Student: What is the target?

Tutor: A bacterial corrinoid adenosyltransferase. The site is a mostly helical surface of mixed charge, beside a loop with exposed nonpolar side chains.

Student: The target sequence is MTSVTTGRGDRGLSDTRDHHRLPKFDPRMEAVGSVDELSCFAGSLRVLLQDRPEAAAQIPELQRDLYRLNAELATVDPSRLANLRLLGPGDVKKLERWISTLEASVEPPAAFVLPGGGNPASAAADICRAVCRRAERSMTLFFARSGSADGDTSALVYLNRCSDYFFMLALSLASTRDYAAGNDL

The starting binder, a nanobody, is EVQLVESGGGLVQPGGSLRLSCAASGSIFGVSRKAWYRQAPGKGRELVAGIFRDDSTYYADSVKGRFTISRDNAKNTLYLQMNSLRPEDTAVYYCAFMMMSAAAGMYMFYWGQGTLVTVSS

The two are predicted to dock like this:
């Protein structure tokens, strides 16, 4: 056993939504929590997007995709997965269109850009980027430990694209660019 | 550190074709996507085409159907096949690798030096 510290569950176990018992630090539960955290930060970002209606509309769509992703992750029983509308290649392509649109509208940076962008919305998008990367690592660990065909699922590809999306969004929202090596490039 | 070298530019007549290459050397760990940009005189750099790690591609509207981005991972080389070239495609073409630095945790754009494409009537 990997943990012995609990209140009423002395073995460090908790139940999943579909009634399976798992350790409290189980990689599945860490991945689910990380994706939930990303959705929370995305919601905080959305509040700051009053002047960017296209981006503001995209955030809830992304959050609904993350909800579907989490439902997939939180379901232990393979037979129960058949009742879910899983993320697929079409969801990834939607996000890729958002990325390409942002990339076409933004002057690409010459070098390393410090996060922040000189305003709250750009800073919030950069937080989402970083949190998304952590969620991707957590989900990769879960798939590696479970022995599934990881790395090829639309869920992993989707999170990888999310970090690209938030990076480009942060650049598009930025009021300033501060380069890591200094602004005299 | 990644170093990128473009080649394949030159003078071509309208309607002609060119194939650009971008050879990468050094570590490419952490590259999330690769792209071609171009810069016409007096303008900023604009996206031409990009390719994600899983070979999904995307294109600027002005080049869709005429240009094809591809790569050869064994050679660390990125390509741009340009067909049906027009005078407005005249520009310096740059390849870019977008990557997350493991050490810095930051997104970086690595650029080549560019290759000139001239489409002259």
């Amino acid at each position: 056993m990997t943990s012995v510290t609990t209140g009423r569950g002395d073995r460090g176990l908790s139940d999943t939504r579909d009634h399976h018992r798992l350790p409290k630090f189980d990689p599945r539960m860490e991945a689910v929590g990380s994706v939930d955290e990303l959705s929370c930060f995305a919601g905080s970002l959305r509040v700051l997007l009053q002047d960017r209606p296209e981006a503001a509309a995209q955030i809830p769509e992304l959050q609904r995709d993350l909800y579907r992703l989490n439902a997939e992750l939180a379901t232990v029983d393979p037979s129960r997965l058949a009742n879910l509308r899983l993320l697929g290649p079409g969801d990834v392509k939607k996000l890729e269109r958002w990325i390409s649109t942002l990339e076409a509208s933004v002057e690409p940076p010459a070098a390393f850009v410090l996060p922040g962008g000189g305003n709250p919305a750009s800073a919030a998008a950069d937080i989402c980027r970083a949190v998304c990367r952590r969620a991707e690592r957590s989900m990769t660990l879960f798939f590696a430990r479970s022995g599934s065909a990881d790395g090829d699922t639309s869920a992993l590809v989707y999170l990888n694209r999310c970090s690209d999306y938030f990076f480009m969004l942060a650049l598009s929202l930025a009021s300033t660019r501060d380069y890591a090596a200094g602004n005299d490039l | 550190e990644v170093q990128l070298v473009e080649s394949g530019g030159g003078l071509v007549q309208p309607g002609g074709s060119l194939r650009l290459s971008c050879a990468a050397s050094g570590s490419i760990f952490g590259v999330s996507r690769k792209a071609w940009y171009r810069q016409a005189p007096g303008k900023g750099r604009e996206l031409v085409a990009g390719i994600f790690r899983d070979d999904s591609t995307y294109y600027a509207d002005s080049v869709k159907g005429r240009f094809t981005i591809s790569r050869d991972n064994a050679k660390n080389t990125l390509y741009l096949q340009m067909n049906s070239l027009r005078p407005e495609d005249t520009a310096v073409y740059y390849c870019a690798f977008m990557m997350m630095s493991a050490a810095a945790g930051m997104y970086m754009f690595y650029w080549g030096q560019g290759t000139l494409v001239t489409v002259s009537s």

How should I read the results?

Tutor: All structures and binding effects here are computed, not measured. Numbering is sequential along each chain. Each round mutates the binder and is compared with the incumbent, the best design so far.

Student: What does asparagine in place of Arg33, in CDR1, do?

Tutor: It is predicted to weaken binding greatly. Arg33 forms salt bridges with the target's Glu103 and Asp164, while the variant has no reliable pose. A short, neutral side chain presumably cannot serve those acids.

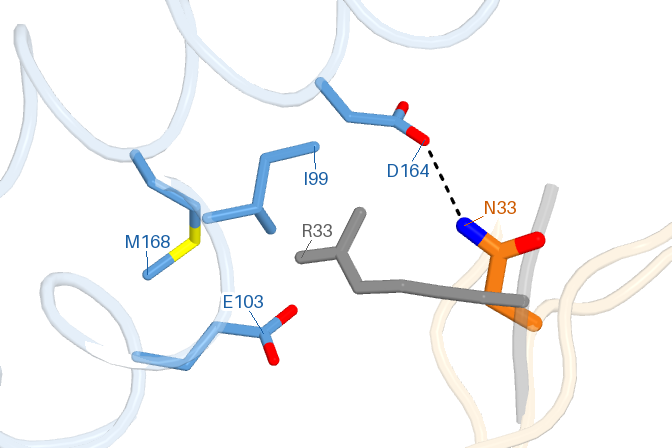
Asparagine in place of Arg33, with the old side chain gray, the new one orange, and target residues, including Glu103 and Asp164, blue. These views use one predicted model apiece and draw its polar contacts as dashes; some don't hold up in repeat predictions, and the text doesn't count them.

Student: And leucine in place of Phe52, in CDR2?

Tutor: That is computed to be unfavorable. The phenyl ring lies against the target's Glu96, Ile99 and Arg161. Leucine may cover that patch less well, though its pose is uncertain.

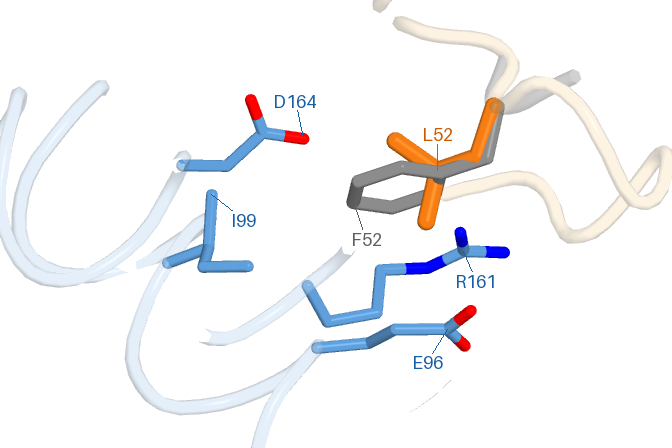
Leucine in place of Phe52, overlaid on the earlier pose, near target Glu96, Ile99 and Arg161.

Student: What about arginine in place of Phe52?

Tutor: It is predicted to be very harmful, again without a dependable pose. A positive charge probably sits poorly between the target's Ile99 and Arg161.

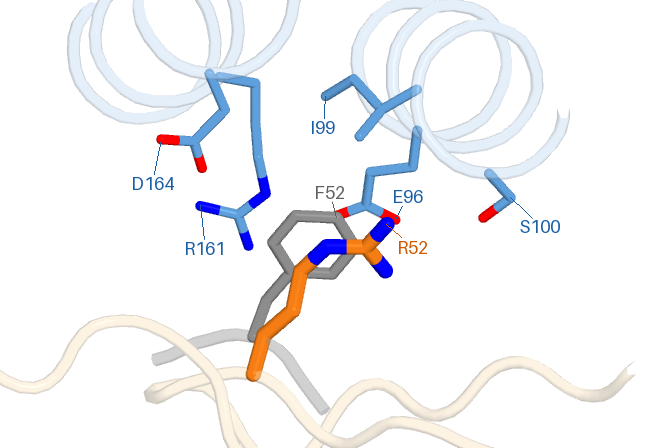
Arginine in place of Phe52, near target Glu96, Ile99 and Arg161.

Student: How does arginine in place of Tyr107, in CDR3, fare?

Tutor: It is predicted to weaken binding. Tyrosine touches the target's Arg129, Asp164 and Phe167 and hydrogen-bonds to Asp164. Arginine makes a salt bridge to Asp164 and keeps Phe167, but loses Arg129, which may repel it.

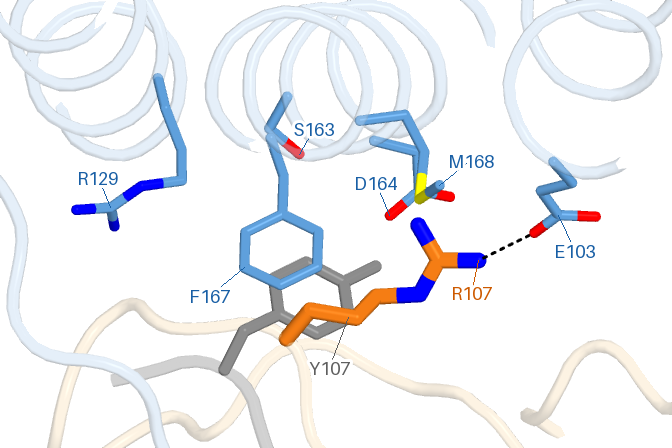
Arginine in place of Tyr107, near target Arg129, Asp164 and Phe167.

Student: And serine in place of Gly30, in CDR1?

Tutor: This is predicted to be helpful, and becomes the incumbent. Neither residue steadily touches the target, and binder Phe109 loses contact with target Pro108, so contacts don't explain the gain. Serine might stiffen the loop.

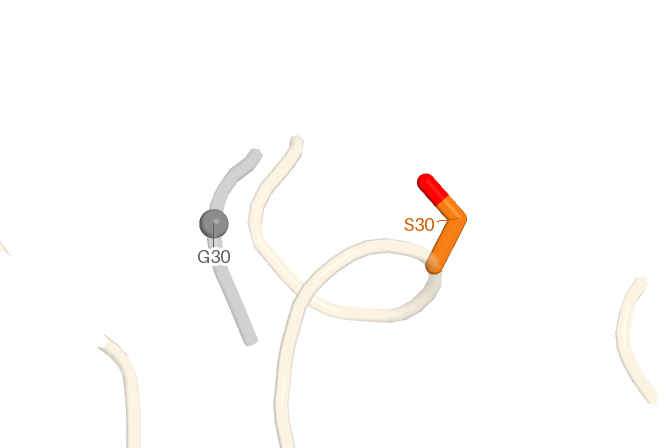
Serine in place of Gly30, with the old binder overlaid on the new pose and no target residue close enough to draw.

Student: What follows from threonine in place of Asp54, in CDR2?

Tutor: It is predicted to strengthen binding, and is kept alongside Ser30. Aspartate pairs with the target's Arg161 but sits near the like-charged Glu96. Neutral threonine hydrogen-bonds to both, probably relieving repulsion. Binder Phe109 also regains Pro108.

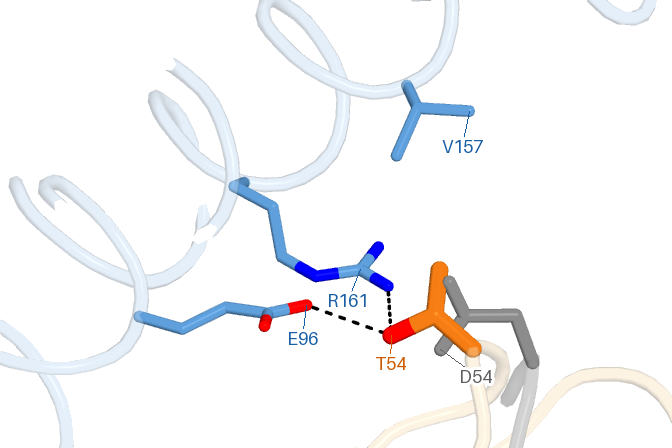
Threonine in place of Asp54, near target Glu96 and Arg161.

Student: And aspartate in place of Ser56, also in CDR2?

Tutor: It is computed to be unfavorable. Serine hydrogen-bonds to the target's Glu96. Aspartate touches target Lys93, but trades that bond for a likely repulsion from Glu96.

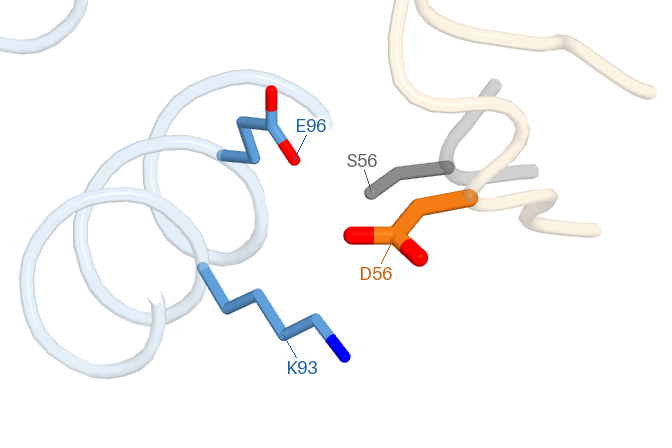
Aspartate in place of Ser56, near target Lys93 and Glu96.

Student: Suppose that same mutation comes with methionine in place of Lys34, in CDR1?

Tutor: Together they are predicted to strengthen binding, and both join the incumbent. Asp56 still lies near Glu96 but now forms a salt bridge with target Arg97. Binder Ser32 gains a hydrogen bond to Asp164, and Arg33 settles against target Ile99 and Met168. Position 34 makes no steady contact before or after, yet methionine is the only difference from the previous round, so it may help indirectly by shaping CDR1.

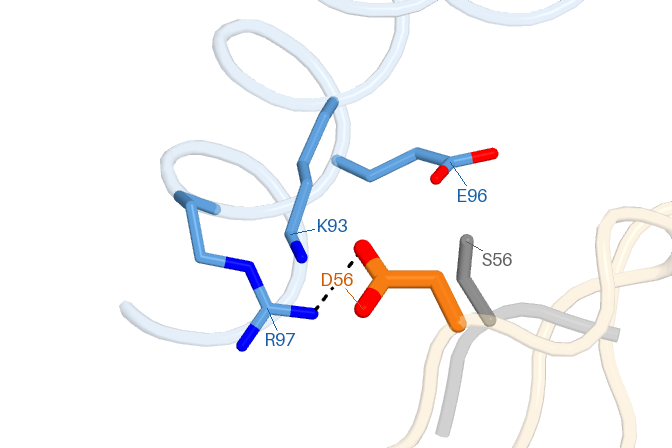
Aspartate in place of Ser56, near target Lys93, Glu96 and Arg97.

Student: What does tyrosine in place of Phe52 do?

Tutor: It is predicted to weaken binding sharply. The ring keeps the target's Glu96 and Arg161 and adds a hydrogen bond to the Glu96 backbone, but leaves Ile99. Binder Arg33 loses Ile99 and Met168 too. Accommodating the hydroxyl seems to disrupt the nonpolar packing.

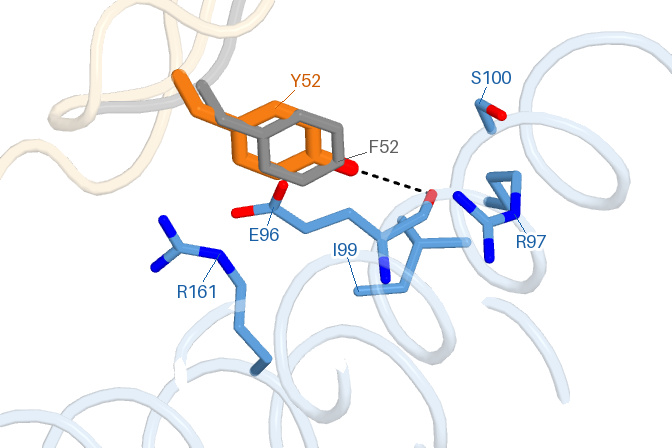
Tyrosine in place of Phe52, near target Glu96, Ile99 and Arg161.

Student: And leucine in place of Arg33, with arginine in place of Met106 in CDR3?

Tutor: The pair is predicted to be harmful. The binder adopts another pose: position 33 exchanges its salt bridges for contact with target Ala144, and position 106 moves from target Phe112 to Thr153. Neither mutation can be blamed alone.

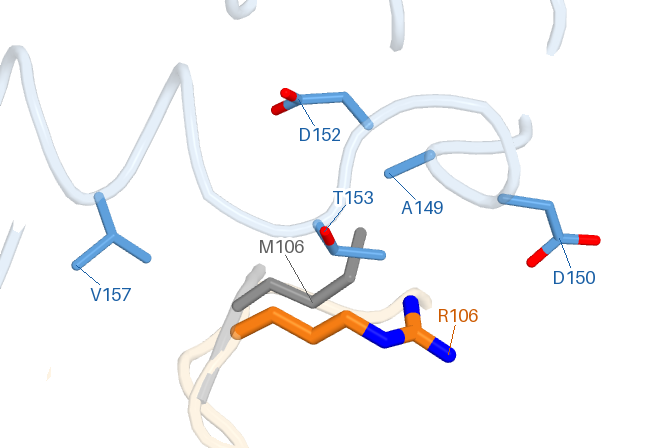
Arginine in place of Met106, with the old binder overlaid on the new pose, near target Asp152 and Thr153.

Student: How about asparagine in place of Gly105, in CDR3?

Tutor: It is predicted to be harmless but no better, so the incumbent stays. Glycine has no steady contact, while asparagine hydrogen-bonds to the target's Arg133 and Arg137. Such bonds may merely replace bonds to water.

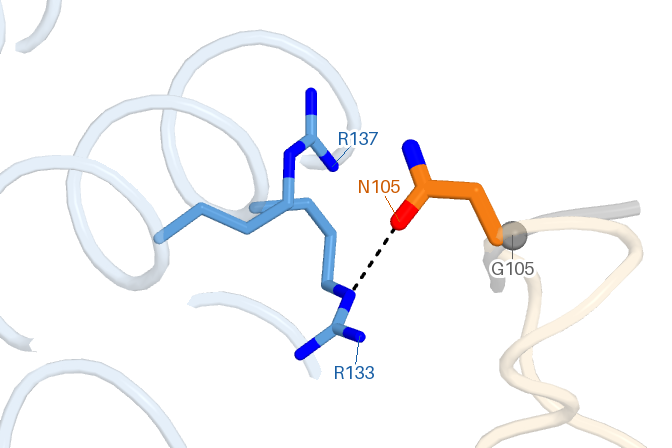
Asparagine in place of Gly105, near target Arg133 and Arg137.

Student: And arginine in place of Met108, further along CDR3?

Tutor: Predicted binding is about the same. Both residues rest on the target's Phe112, suggesting that arginine's long stem can stand in for methionine.

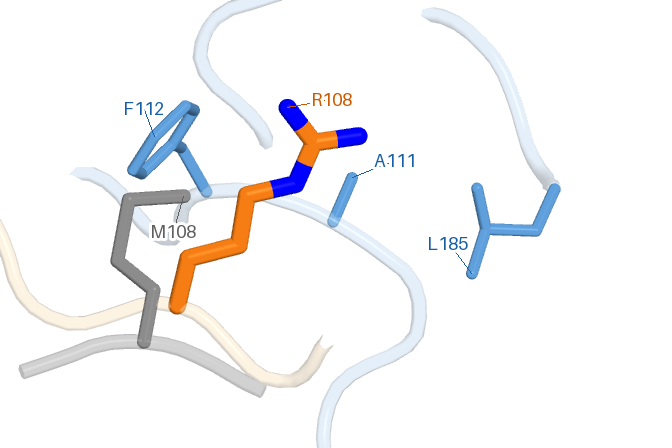
Arginine in place of Met108, near target Ala111 and Phe112.

Student: What about arginine in place of Ala35, in CDR1, with glutamine in place of Phe52?

Tutor: That is computed to be highly unfavorable. Alanine only grazes the target's Glu103, whereas arginine forms a salt bridge with it. Glutamine hydrogen-bonds to target Ser100 but gives up Ile99 and Arg161, and binder Arg33 loses its nonpolar contacts. This fits the other position 52 results, though Arg35 could contribute.

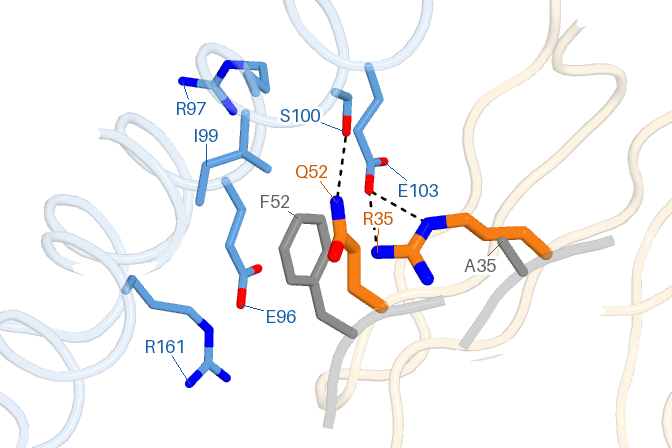
Glutamine in place of Phe52 and arginine in place of Ala35, near target Ile99, Ser100 and Glu103.

Student: And isoleucine in place of Tyr107?

Tutor: It is computed to be neutral. In the incumbent, tyrosine lies against the target's Ser163 and Asp164, while isoleucine touches Asp164 and Phe167. The ring appears dispensable.

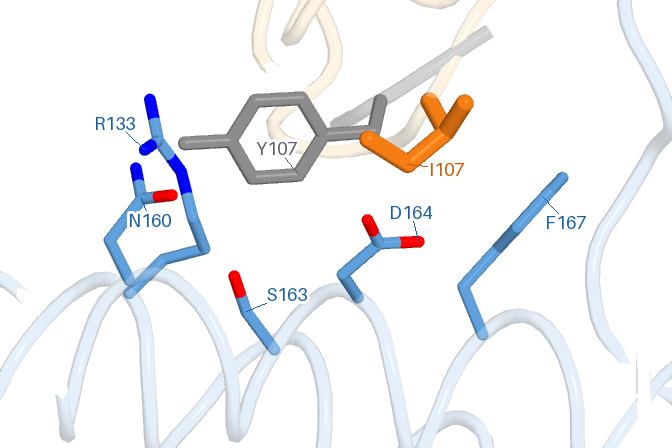
Isoleucine in place of Tyr107, near target Ser163, Asp164 and Phe167.

Student: What happens with tryptophan in place of Tyr58, in CDR2, plus aspartate in place of Gly105?

Tutor: The pair is predicted to leave binding much as it is. Tryptophan keeps the target's Ser100 and reaches Ala104, but loses tyrosine's hydrogen bond to Glu103. Aspartate adds salt bridges to target Arg133 and Arg137, while binder Arg33 loses its bridge to Asp164. Gains and losses may cancel.

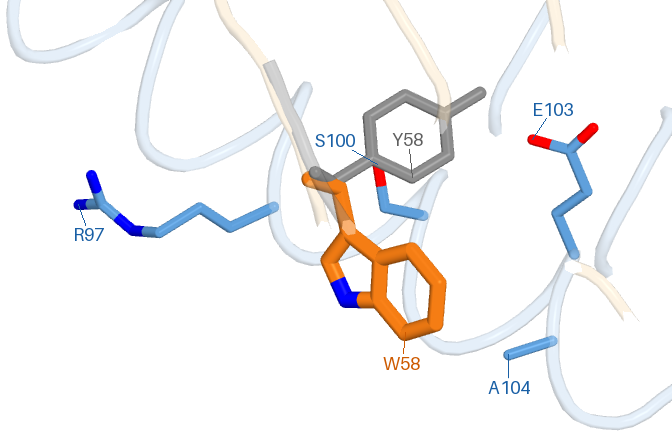
Tryptophan in place of Tyr58, near target Ser100, Glu103 and Ala104.

Student: And isoleucine in place of Thr57, in CDR2?

Tutor: It is predicted to be harmless, with no gain. Threonine's backbone hydrogen bond to target Arg97 disappears, and isoleucine makes no steady contact. Binder Arg33 shifts from Asp164, Ile99 and Met168 toward Ser100 while holding Glu103, so it seems to have some freedom.

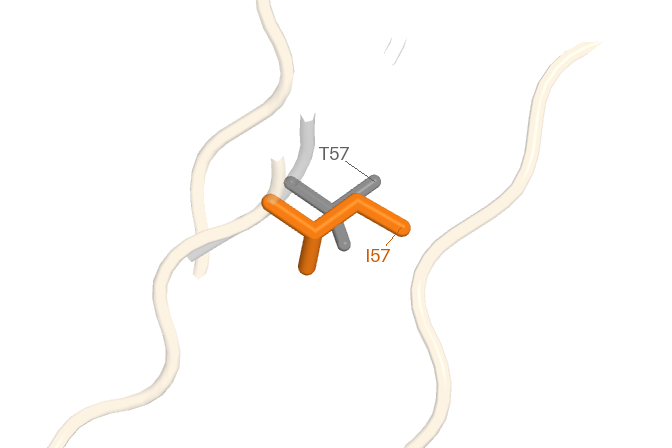
Isoleucine in place of Thr57, with no target residue close enough to draw.

Student: How does threonine in place of Tyr107 do?

Tutor: It too is computed to be neutral. Contact moves from the target's Ser163 and Asp164 to Phe167, and the backbone of binder Gly105 bonds to target Arg129. Smaller uncharged residues apparently suffice here.

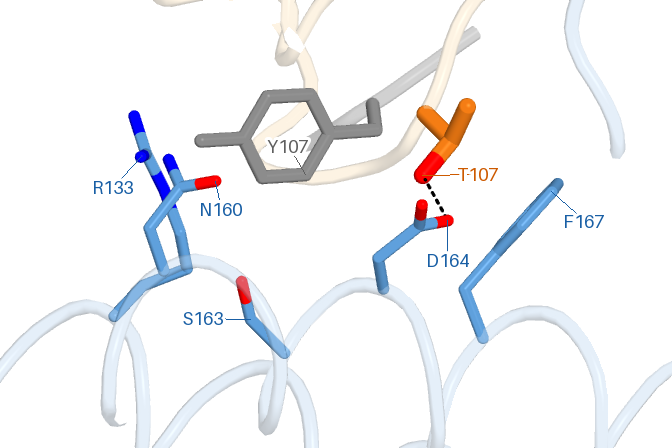
Threonine in place of Tyr107, near target Ser163, Asp164 and Phe167.

Student: And isoleucine in place of Arg33, with arginine in place of Tyr107?

Tutor: They are predicted to weaken binding greatly. The pose changes, with Ile33 on target Thr140 and Arg107 on target Phe143, away from their former partners around Asp164. Earlier single mutations suggest both could contribute.

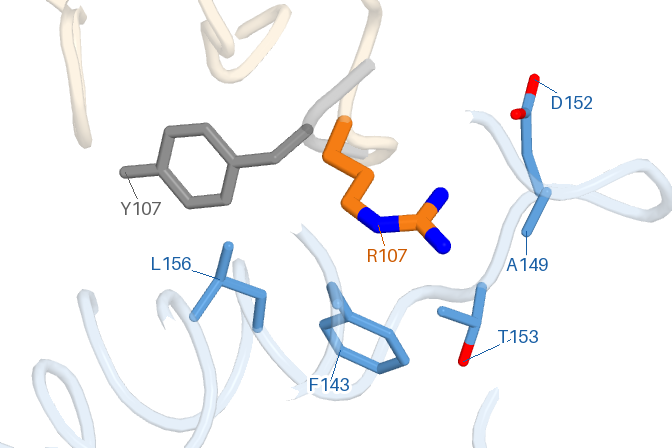
Arginine in place of Tyr107, with the old binder overlaid on the new pose, near target Phe143 and Thr153.

Student: Which design is best overall?

Tutor: The incumbent with Ser30, Met34, Thr54 and Asp56, which has a confidently modelled interface and is predicted to bind far better than the start.

Its sequence is EVQLVESGGGLVQPGGSLRLSCAASGSIFSVSRMAWYRQAPGKGRELVAGIFRTDDTYYADSVKGRFTISRDNAKNTLYLQMNSLRPEDTAVYYCAFMMMSAAAGMYMFYWGQGTLVTVSS

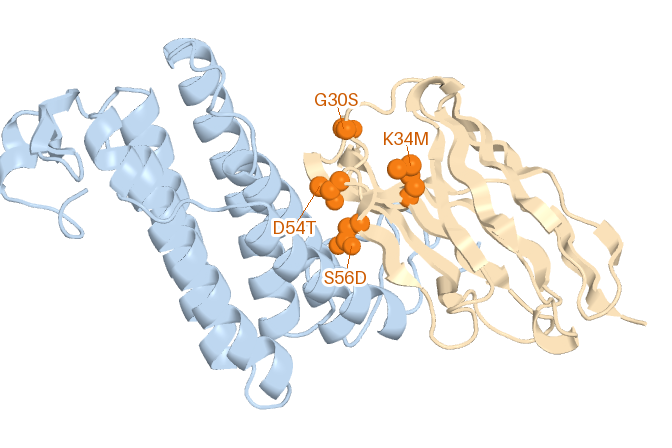
The final complex, with the target pale blue, the binder pale orange, and side chains that differ from the start as orange spheres.

Student: So what does this target want from a binder?

Tutor: The predictions favor arginine at binder position 33, facing the target's Glu103 and Asp164, and phenylalanine at 52, against Ile99. Every variant replacing either is predicted to bind more weakly. They also favor neutral threonine at 54 beside Glu96, serine at 30, and methionine at 34 paired with aspartate at 56.

In the model, binder Tyr37 and Tyr58 hydrogen-bond to Glu103, Phe109 and Trp111 cover the target's Pro108, and the CDR3 residues Met106 and Met108 rest on Phe112. Positions 57, 105, 107 and 108 tolerate some change.

The predictions argue against arginine at 107, aspartate at 56 without Met34, and trading nonpolar packing at 52 for a hydrogen bond.